# Reading an antibody interface on a YgiT-type zinc finger protein

The surface this antibody Fv covers is a patch of strands and adjoining loops on a bacterial YgiT-type zinc finger domain protein, with a mix of charged, polar and hydrophobic side chains.

Target sequence: MYGYQCEYCQGTVQPRTVKQQVFKHRDGFVILEDVIIGVCDNCRNRYYSAEILHAVHAVATGKSSPDRTEQIPVTHLKSA

Starting design: VH: EVTLKESGPALVKPTQTLTLTCTFSGFSLSDIDEEVGWIRQPPGKALEWLANIDLLDRKSYNPSLKNRLTISKDTSKNQVVLTMTNMDPVDTATYYCARVLINDFAVWGQGTMVTVSS VL: DIQMTQSPSSLSASVGDRVTITCLASEDIYNNLAWYQQKPGKAPKLLIYAASHLKSGVPSRFSGSGSGTDYTLTISSLQPEDFATYYCQQEDDYPLTFGGGTKVEIK

Backbone model:
């Protein structure tokens, strides 16, 4: 799971339960709710388990249906 | 080397709209997991969260402020703008912007005092 | 909404004292709790995040503990620069909420 050494400093990657975590995927954005992520206790870099990354990828590519979707504002440049 | 600085009027009349700008450096809202938030503090009173904005233009607001708040960003200028409508003397406070990391306010600006009086 | 009840509202202490401040959440916040220090006329400063992790540069005399709904900030040996107001804040869910503050004064 977590508990391993940070890749960038001497900190330890600690598990942290968060209500929402946003993931940027080339095919869009995915939000996981009630998820345990890894956070370095020194530099605060975030780490994700393989299970998390697989779930994000499946939803983003349409292999799994999301529980719900949220609207994102869409517009054209008006004063460029 | 993360810094934030609030700018805006020191005095606002009741019913007017307050516009505050946060200018920051040392991080960017084009980076994943970065957020900027606004917090206020009336003189001698506790801290109150107002709003957050992230790289996806996701906006979170304190529901007690009855849709008086609007937060926006200009990522190319490293700026976040807070607008608060229908100002009242009870809104007199120091207003802070801050870098948000997993819902904590990791680095704060110095704050700007806004007085609302006739 | 998650309400944060902080106690005491103020306390008086001497340099060298061990100071304990408590923060109670109205529901489980899963160690998602921050502590801030604020000196008069200054912005708050993050001391502790995720209940127990010191922010870089914070003296080791500060520590955080607790779980579930009950959290504690401890200053093991109070120093002159520690006289300030301290706030807890839950990092768990929107709306983000703060405790009412604890003013630590010189005796």
């Amino acid at each position: 799971m977590y508990g391993y050494q940070c890749e960038y400093c001497q900190g330890t990657v600690q598990p942290r339960t968060v209500k929402q975590q946003v993931f940027k995927h080339r095919d869009g954005f995915v939000i996981l709710e009630d998820v345990i992520i890894g956070v370095c206790d020194n530099c605060r870099n975030r780490y994700y388990s393989a299970e998390i990354l697989h779930a994000v990828h499946a939803v983003a590519t349409g292999k799994s249906s999301p529980d719900r979707t949220e609207q994102i504002p869409v517009t054209h440049l008006k004063s460029a | 080397e993360v810094t934030l600085k609030e700018s805006g009027p020191a005095l606002v009349k009741p019913t007017q709209t307050l516009t505050l700008t946060c200018t920051f450096s040392g991080f960017s809202l084009s980076d994943i997991d970065e957020e900027v938030g606004w917090i206020r503090q009336p003189p001698g009173k506790a801290l109150e969260w107002l709003a957050n904005i992230d790289l996806l233009d996701r906006k979170s607001y304190n529901p007690s402020l009855k849709n008086r708040l609007t937060i926006s960003k200009d990522t190319s200028k490293n700026q976040v703008v807070l607008t608060m409508t229908n100002m009242d003397p009870v809104d007199t406070a120091t207003y802070y912007c801050a870098r948000v990391l997993i819902n904590d306010f990791a680095v704060w600006g110095q704050g700007t005092m806004v007085t609302v009086s006739s | 909404d998650i309400q944060m009840t902080q106690s005491p509202s103020s306390l008086s202490a001497s340099v060298g004292d061990r100071v304990t401040i408590t923060c109670l959440a109205s529901e489980d916040i899963y160690n998602n709790l921050a502590w801030y220090q604020q000196k008069p006329g200054k912005a708050p400063k993050l001391l502790i995040y995720a209940a127990s992790h010191l922010k870089s540069g914070v003296p080791s005399r500060f520590s955080g503990s607790g779980s579930g709904t009950d959290y504690t900030l401890t200053i093991s040996s109070l120093q002159p620069e520690d006289f300030a107001t301290y706030y807890c804040q839950q990092e768990d869910d929107y709306p983000l909420t703060f405790g009412g503050g604890t003013k630590v004064e010189i005796k």

Every structure and binding outcome here is computed, with no experimental measurement behind it. Binder residues are marked HC (heavy chain) or LC (light chain), and unmarked residues are the target's. Numbering runs sequentially along each chain. Each variant is built on, and compared with, the best design so far, called the baseline.

## 1. LC Asn32 to Asp

LC Asn32, in CDR-L1, hydrogen bonds to Arg16 and the backbone of Thr17. What happens when it becomes Asp?

Result: The modelled interaction gets much weaker, with no reliable placement of the antibody. Asp may suit the arginine's charge, but it lacks the hydrogen bond donor that the Thr17 backbone probably needs.

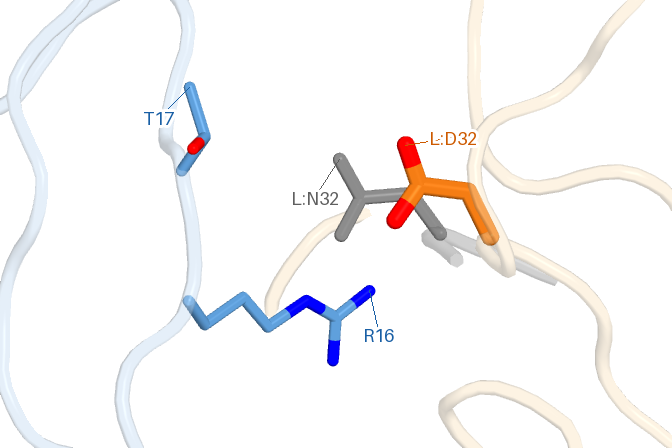
LC Asn32 to Asp, with the old side chain gray, the new one orange, and target Arg16 and Thr17 blue. These views use one predicted model apiece and draw its polar contacts as dashes; the text follows the consensus of the predictions, so the two can differ.

## 2. HC Asp104 to Gln and LC Glu91 to Phe

HC Asp104 in CDR-H3 forms a salt bridge with Arg44, as LC Glu91 in CDR-L3 does with Arg16. How do Gln and Phe fare in their places?

Result: This pair is predicted to weaken binding greatly, and the model settles on no pose. Removing the arginines' acidic partners is the likely cause, though neither substitution can be singled out.

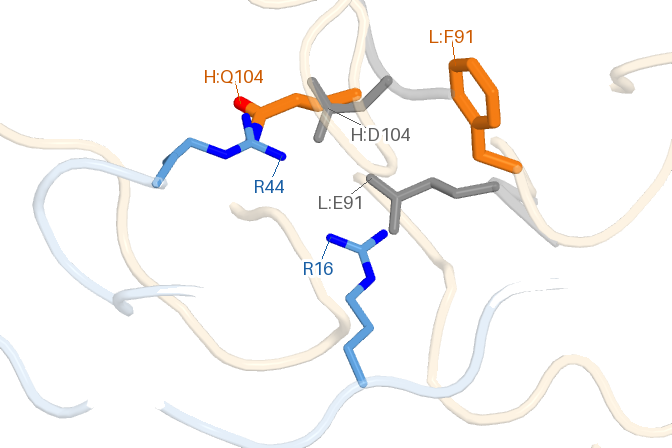
HC Asp104 to Gln and LC Glu91 to Phe, overlaid on the baseline pose with Arg16 and Arg44.

## 3. HC Leu56 to Ile

HC Leu56, in CDR-H2, rests against Val22 and Phe29. What does its isomer Ile do here?

Result: Predicted binding is about the same, so the baseline stays. Ile keeps those contacts and reaches Ile72, while LC His53 picks up Gln14. This hydrophobic patch seems to accept either shape.

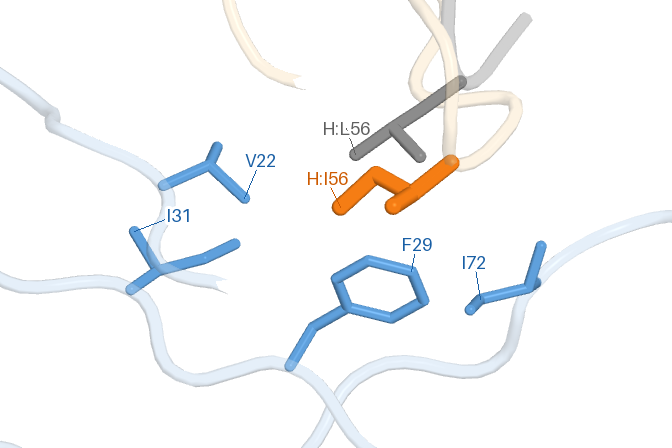
HC Leu56 to Ile, with target Val22, Phe29, Ile31 and Ile72.

## 4. LC Asp92 to Gln and LC Asp93 to Lys

In CDR-L3, LC Asp92 forms a salt bridge with Lys19, and LC Asp93 lies against that same lysine. What follows from making them Gln and Lys?

Result: The variant is far less likely to bind, by the model, and yields no trustworthy structure. The formerly acidic pair now carries a positive charge, which plausibly repels Lys19.

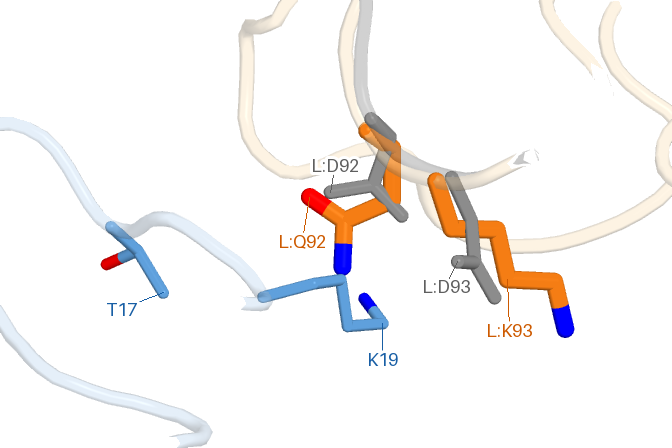
LC Asp92 to Gln and LC Asp93 to Lys, overlaid on the baseline pose with Thr17 and Lys19.

## 5. LC Ala50 to Leu

LC Ala50, in CDR-L2, sits against Arg16. How does the larger Leu compare?

Result: Leu is expected to hurt badly. There is no dependable pose to inspect, but the extra bulk may push Arg16 away from its other partners.

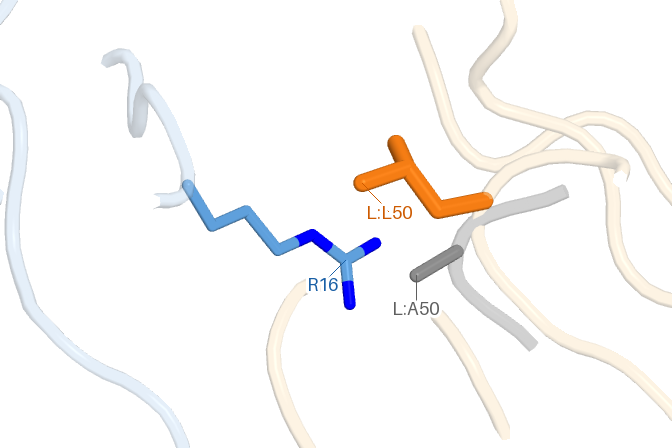
LC Ala50 to Leu, beside Arg16.

## 6. HC Asp104 to Glu

HC Asp104 pairs with Arg44. What is the effect of Glu, which carries the same charge on a side chain one carbon longer?

Result: The substitution is predicted to weaken binding sharply, leaving the complex unresolved. Since the charge is unchanged, reach and geometry probably matter here.

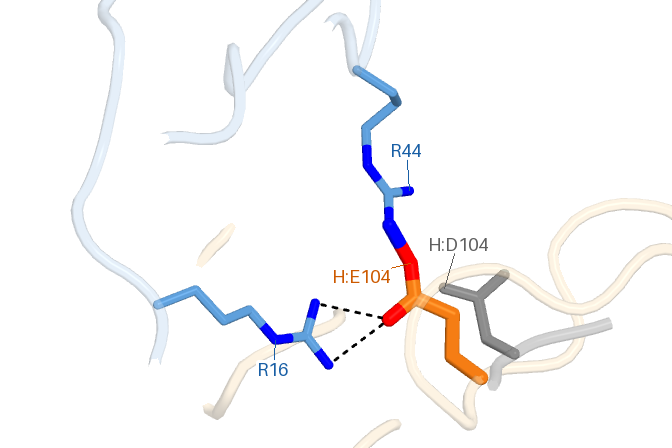
HC Asp104 to Glu, with Arg16 and Arg44.

## 7. LC Tyr30 to Arg

LC Tyr30, in CDR-L1, only grazes Thr17 and Lys19. What happens with Arg in its place?

Result: The modelled interaction gets stronger, and LC Arg30 enters the baseline. It lies along Thr17 and forms a salt bridge with Asp34, which probably outweighs the like charge of nearby Lys19. The Lys19 salt bridge shifts from LC Asp92 to LC Asp93, and LC His53 gains contact with Gln14.

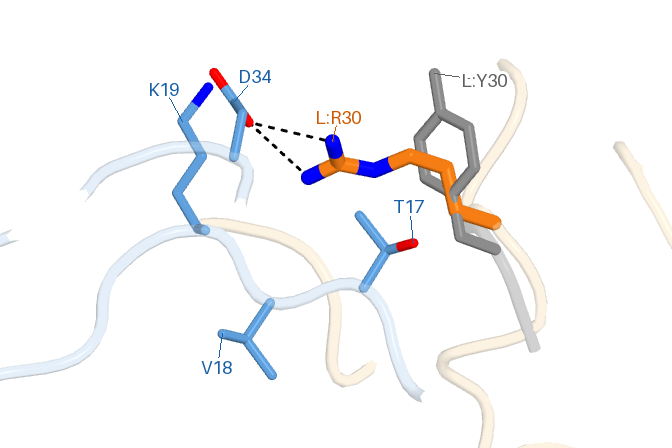
LC Tyr30 to Arg, with Thr17, Val18, Lys19 and Asp34.

## 8. HC Ser60 to Tyr

HC Ser60, in CDR-H2, has no consistent contact with the target. What does a Tyr ring change?

Result: Tyr is expected to hurt and is not kept. It merely brushes Gln20. HC Leu56 gains contact with Val22 and HC Arg58 pairs with Glu70, but HC Ile32 leaves Val22, and HC Asp33 loses its hydrogen bond to Gln21 and its backbone hydrogen bond with Arg46. The losses in CDR-H1 may exceed the gains.

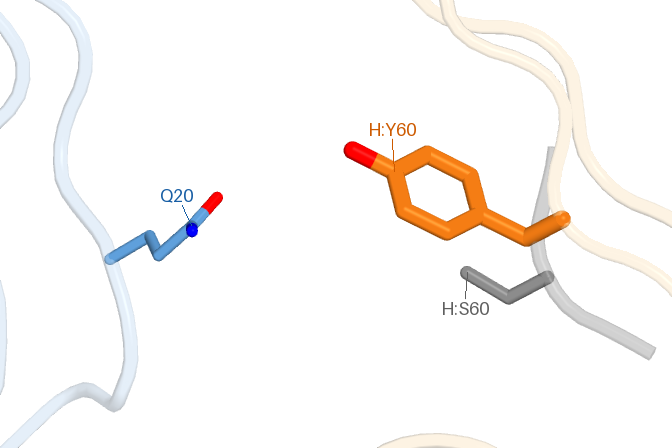
HC Ser60 to Tyr, near Gln20.

## 9. HC Asp31 to Thr and HC Asp104 to Glu

HC Asp31, in CDR-H1, makes no lasting target contact, while HC Asp104 pairs with Arg44. How do Thr and Glu do together?

Result: By the model, this variant is less likely to bind. HC Glu104 forms salt bridges with Arg16 and Arg44, but HC Leu101 loses its backbone hydrogen bond with Arg44, and HC Thr31 finds no partner. The longer acid may disturb CDR-H3, in line with variant 6.

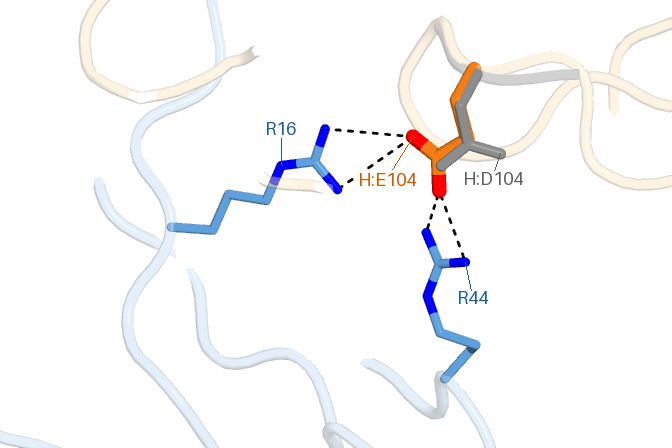
HC Asp104 to Glu in this variant, with Arg16 and Arg44.

## 10. HC Asp33 to Thr

HC Asp33, in CDR-H1, hydrogen bonds to Gln21 and holds Arg46 through packing, a salt bridge and a backbone hydrogen bond. What if it becomes Thr?

Result: The modelled interaction gets weaker. Thr retains only a glancing contact with Arg46, and HC Leu56 replaces HC Ile32 against Val22. Losing the charge pairing and hydrogen bonds is the likely cost.

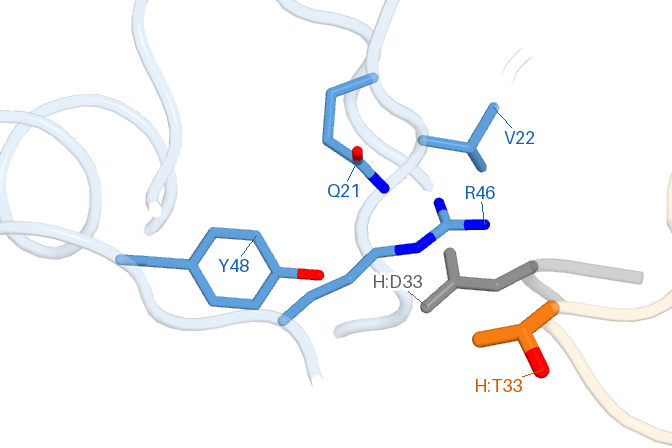
HC Asp33 to Thr, with Gln21, Val22, Arg46 and Tyr48.

## 11. HC Ile102 to Arg and HC Asp104 to Trp

In CDR-H3, HC Ile102 nestles among Arg16, Val39 and Arg46 and makes a backbone hydrogen bond with Arg16, while HC Asp104 pairs with Arg44. What do Arg and Trp bring?

Result: Together they are predicted to weaken binding severely, and no credible pose emerges. Adding bulk and positive charge among arginines, while removing an acid, probably causes both crowding and repulsion.

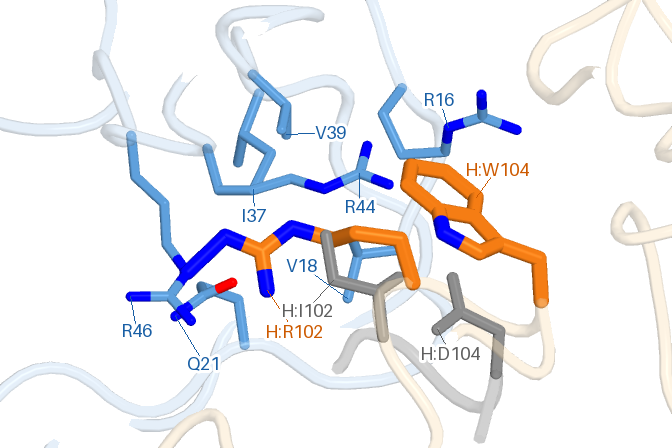
HC Ile102 to Arg and HC Asp104 to Trp, with target residues including Arg16, Val39, Arg44 and Arg46.

## 12. HC Asp104 to Glu and LC Tyr94 to Pro

HC Asp104 has its salt bridge with Arg44, whereas LC Tyr94 in CDR-L3 has no regular target partner. How does Glu fare when Pro accompanies it?

Result: Binding is far less likely, by the model, which cannot place the antibody with confidence. Glu alone did similar harm in variant 6, so the proline's share is unknown.

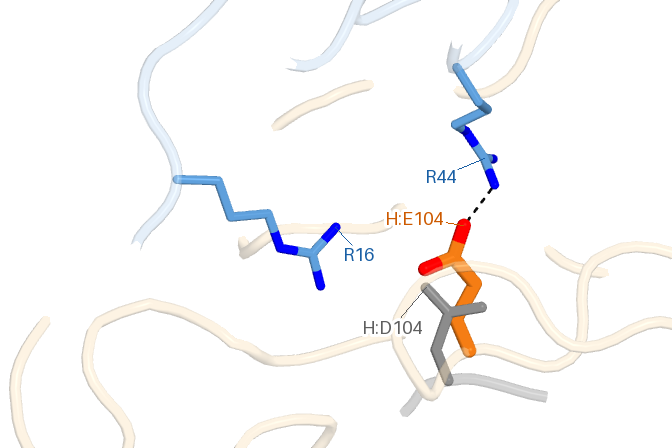
The HC Asp104 to Glu substitution, beside Arg16 and Arg44.

## 13. LC Asp92 to Asn and LC Asp93 to Leu

In the current baseline, LC Asp92 only skims Lys19, while LC Asp93 lies against it and supplies the salt bridge. What happens with Asn and Leu?

Result: The pair is expected to hurt greatly, and the binding geometry becomes uncertain. With variant 4, this suggests that Lys19 needs an acid nearby, since even neutral replacements fare poorly.

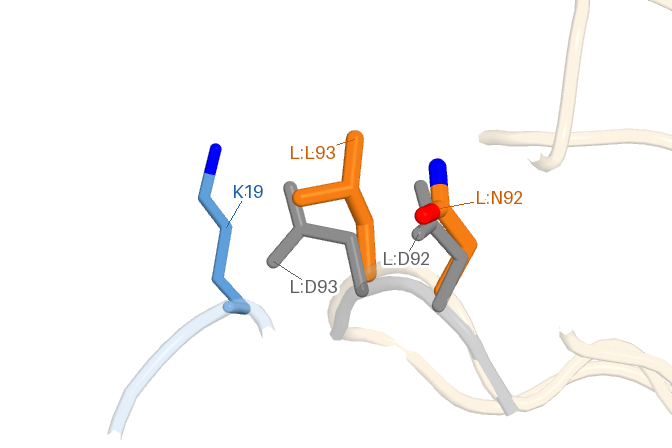
LC Asp92 to Asn and LC Asp93 to Leu, overlaid on the baseline pose with Lys19.

## 14. HC Leu55 to Phe

HC Leu55, in CDR-H2, makes no sustained contact with the target. What does an aromatic Phe do here?

Result: Phe is predicted to strengthen binding and joins the baseline. Both it and HC Leu56 now press on Val22. HC Ile32 gives up Val22 and Phe29, and HC Asp33 loses its backbone hydrogen bond with Arg46. Better coverage of hydrophobic Val22 plausibly more than repays those losses.

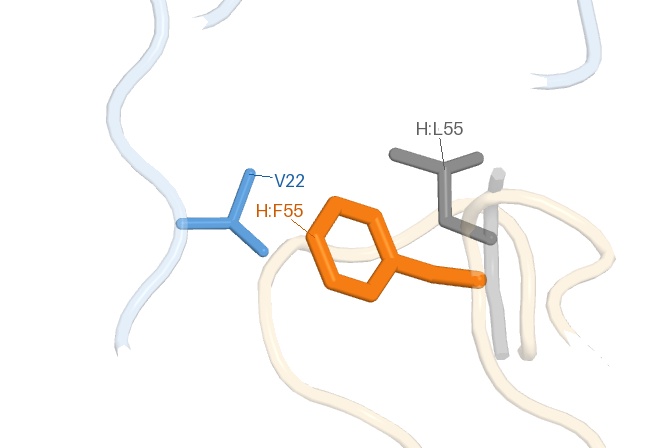
HC Leu55 to Phe, beside Val22.

## 15. HC Asp33 to Leu and HC Arg58 to Gly

HC Asp33 hydrogen bonds to Gln21 and pairs with Arg46, while HC Arg58 in CDR-H2 hydrogen bonds to Gln20. How do Leu and Gly compare?

Result: The modelled interaction gets far weaker, without a convincing pose. Neither new residue can make those polar side-chain contacts, which probably explains the drop, though their separate effects are unknown.

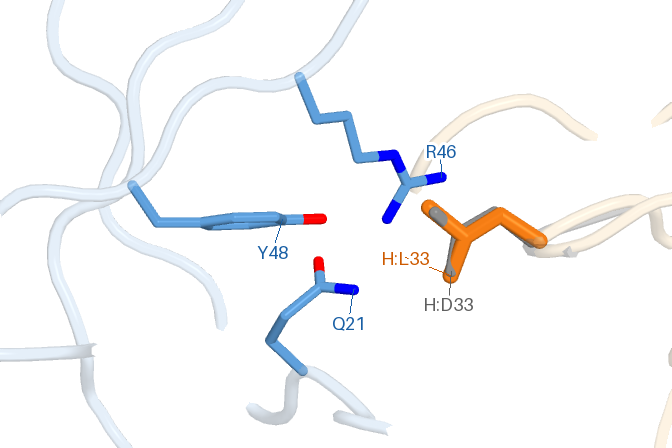
HC Asp33 to Leu, overlaid on the baseline pose with Gln21, Arg46 and Tyr48.

## 16. HC Ile102 to Asp

HC Ile102 touches Arg16, Val39 and Arg46. What happens when an acid takes this spot?

Result: Asp is predicted to weaken binding. It keeps the packing and backbone hydrogen bond with Arg16 and adds salt bridges with Arg16, Arg44 and Arg46, but no longer packs against Val39 or Arg46. The new pairings may not cover the cost of burying a charge and losing nonpolar contact.

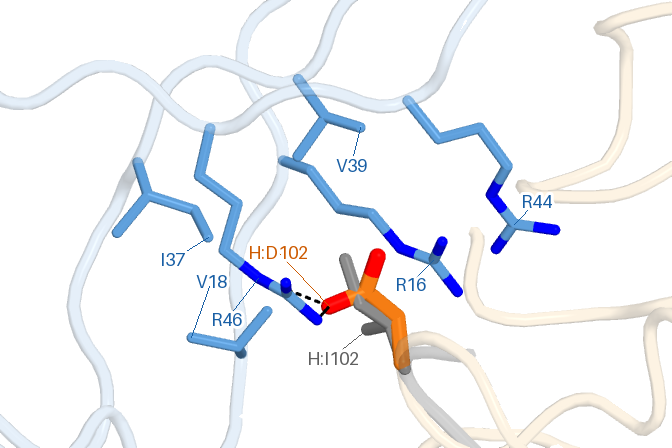
HC Ile102 to Asp, with Arg16, Val18, Ile37, Val39, Arg44 and Arg46.

## 17. LC His53 to Ile and LC Lys55 to Gln

In CDR-L2, LC His53 leans on Gln14 and Asp41, and LC Lys55 has no stable target contact. What do Ile and Gln change?

Result: The pair is expected to help, and both are carried forward. LC Ile53 keeps the same neighbours and LC Gln55 hydrogen bonds to Arg44, although HC Leu101 loses its backbone hydrogen bond with Arg44 and HC Ile102 leaves Val39. Trading a positive charge for a neutral partner near Arg44 may contribute, but neither substitution is tested alone.

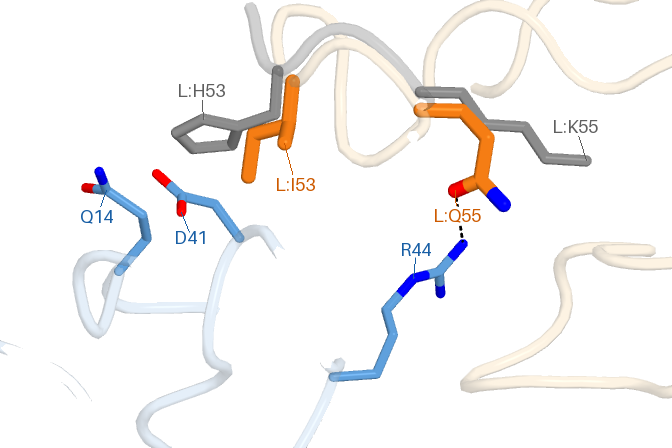
LC His53 to Ile and LC Lys55 to Gln, with Gln14, Asp41 and Arg44.

## What this target wants from a binder

The best design overall is variant 17, which combines LC Tyr30 to Arg, HC Leu55 to Phe, LC His53 to Ile and LC Lys55 to Gln. It is predicted to bind far better than the start, with moderate confidence in the modelled interface.

Final design: VH: EVTLKESGPALVKPTQTLTLTCTFSGFSLSDIDEEVGWIRQPPGKALEWLANIDFLDRKSYNPSLKNRLTISKDTSKNQVVLTMTNMDPVDTATYYCARVLINDFAVWGQGTMVTVSS VL: DIQMTQSPSSLSASVGDRVTITCLASEDIRNNLAWYQQKPGKAPKLLIYAASILQSGVPSRFSGSGSGTDYTLTISSLQPEDFATYYCQQEDDYPLTFGGGTKVEIK

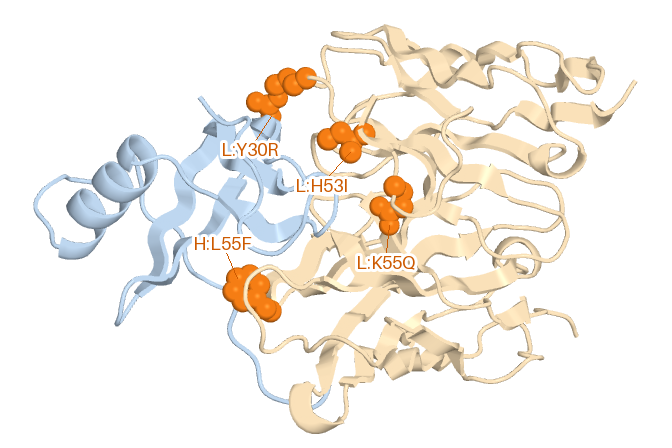
The whole final complex, with the target pale blue, the binder pale orange and side chains that differ from the start as orange spheres.

The predictions favor acids facing the target's basic residues: LC Glu91 at Arg16, HC Asp104 at Arg44, HC Asp33 at Arg46, and LC Asp92 or LC Asp93 at Lys19. The evidence is most direct for the heavy-chain acids, since the light-chain ones change only in pairs. Around Arg16, the model also prefers an amide at LC Asn32, a small side chain at LC Ala50 and a hydrophobic one at HC Ile102.

Beyond that core, it favors LC Arg30 reaching Asp34, an aromatic HC Phe55 on Val22, and Leu or Ile at HC position 56 against Val22 and Phe29. LC Ile53 and LC Gln55 are favored as a pair.

The predictions argue against stripping the acids that face the target, lengthening HC Asp104 to Glu, or adding bulk as Leu at LC Ala50 or Tyr at HC Ser60. They also caution against adding an acid simply because an arginine is near, since at LC Asn32 and HC Ile102, hydrogen bonding and packing appear to matter more than opposite charge.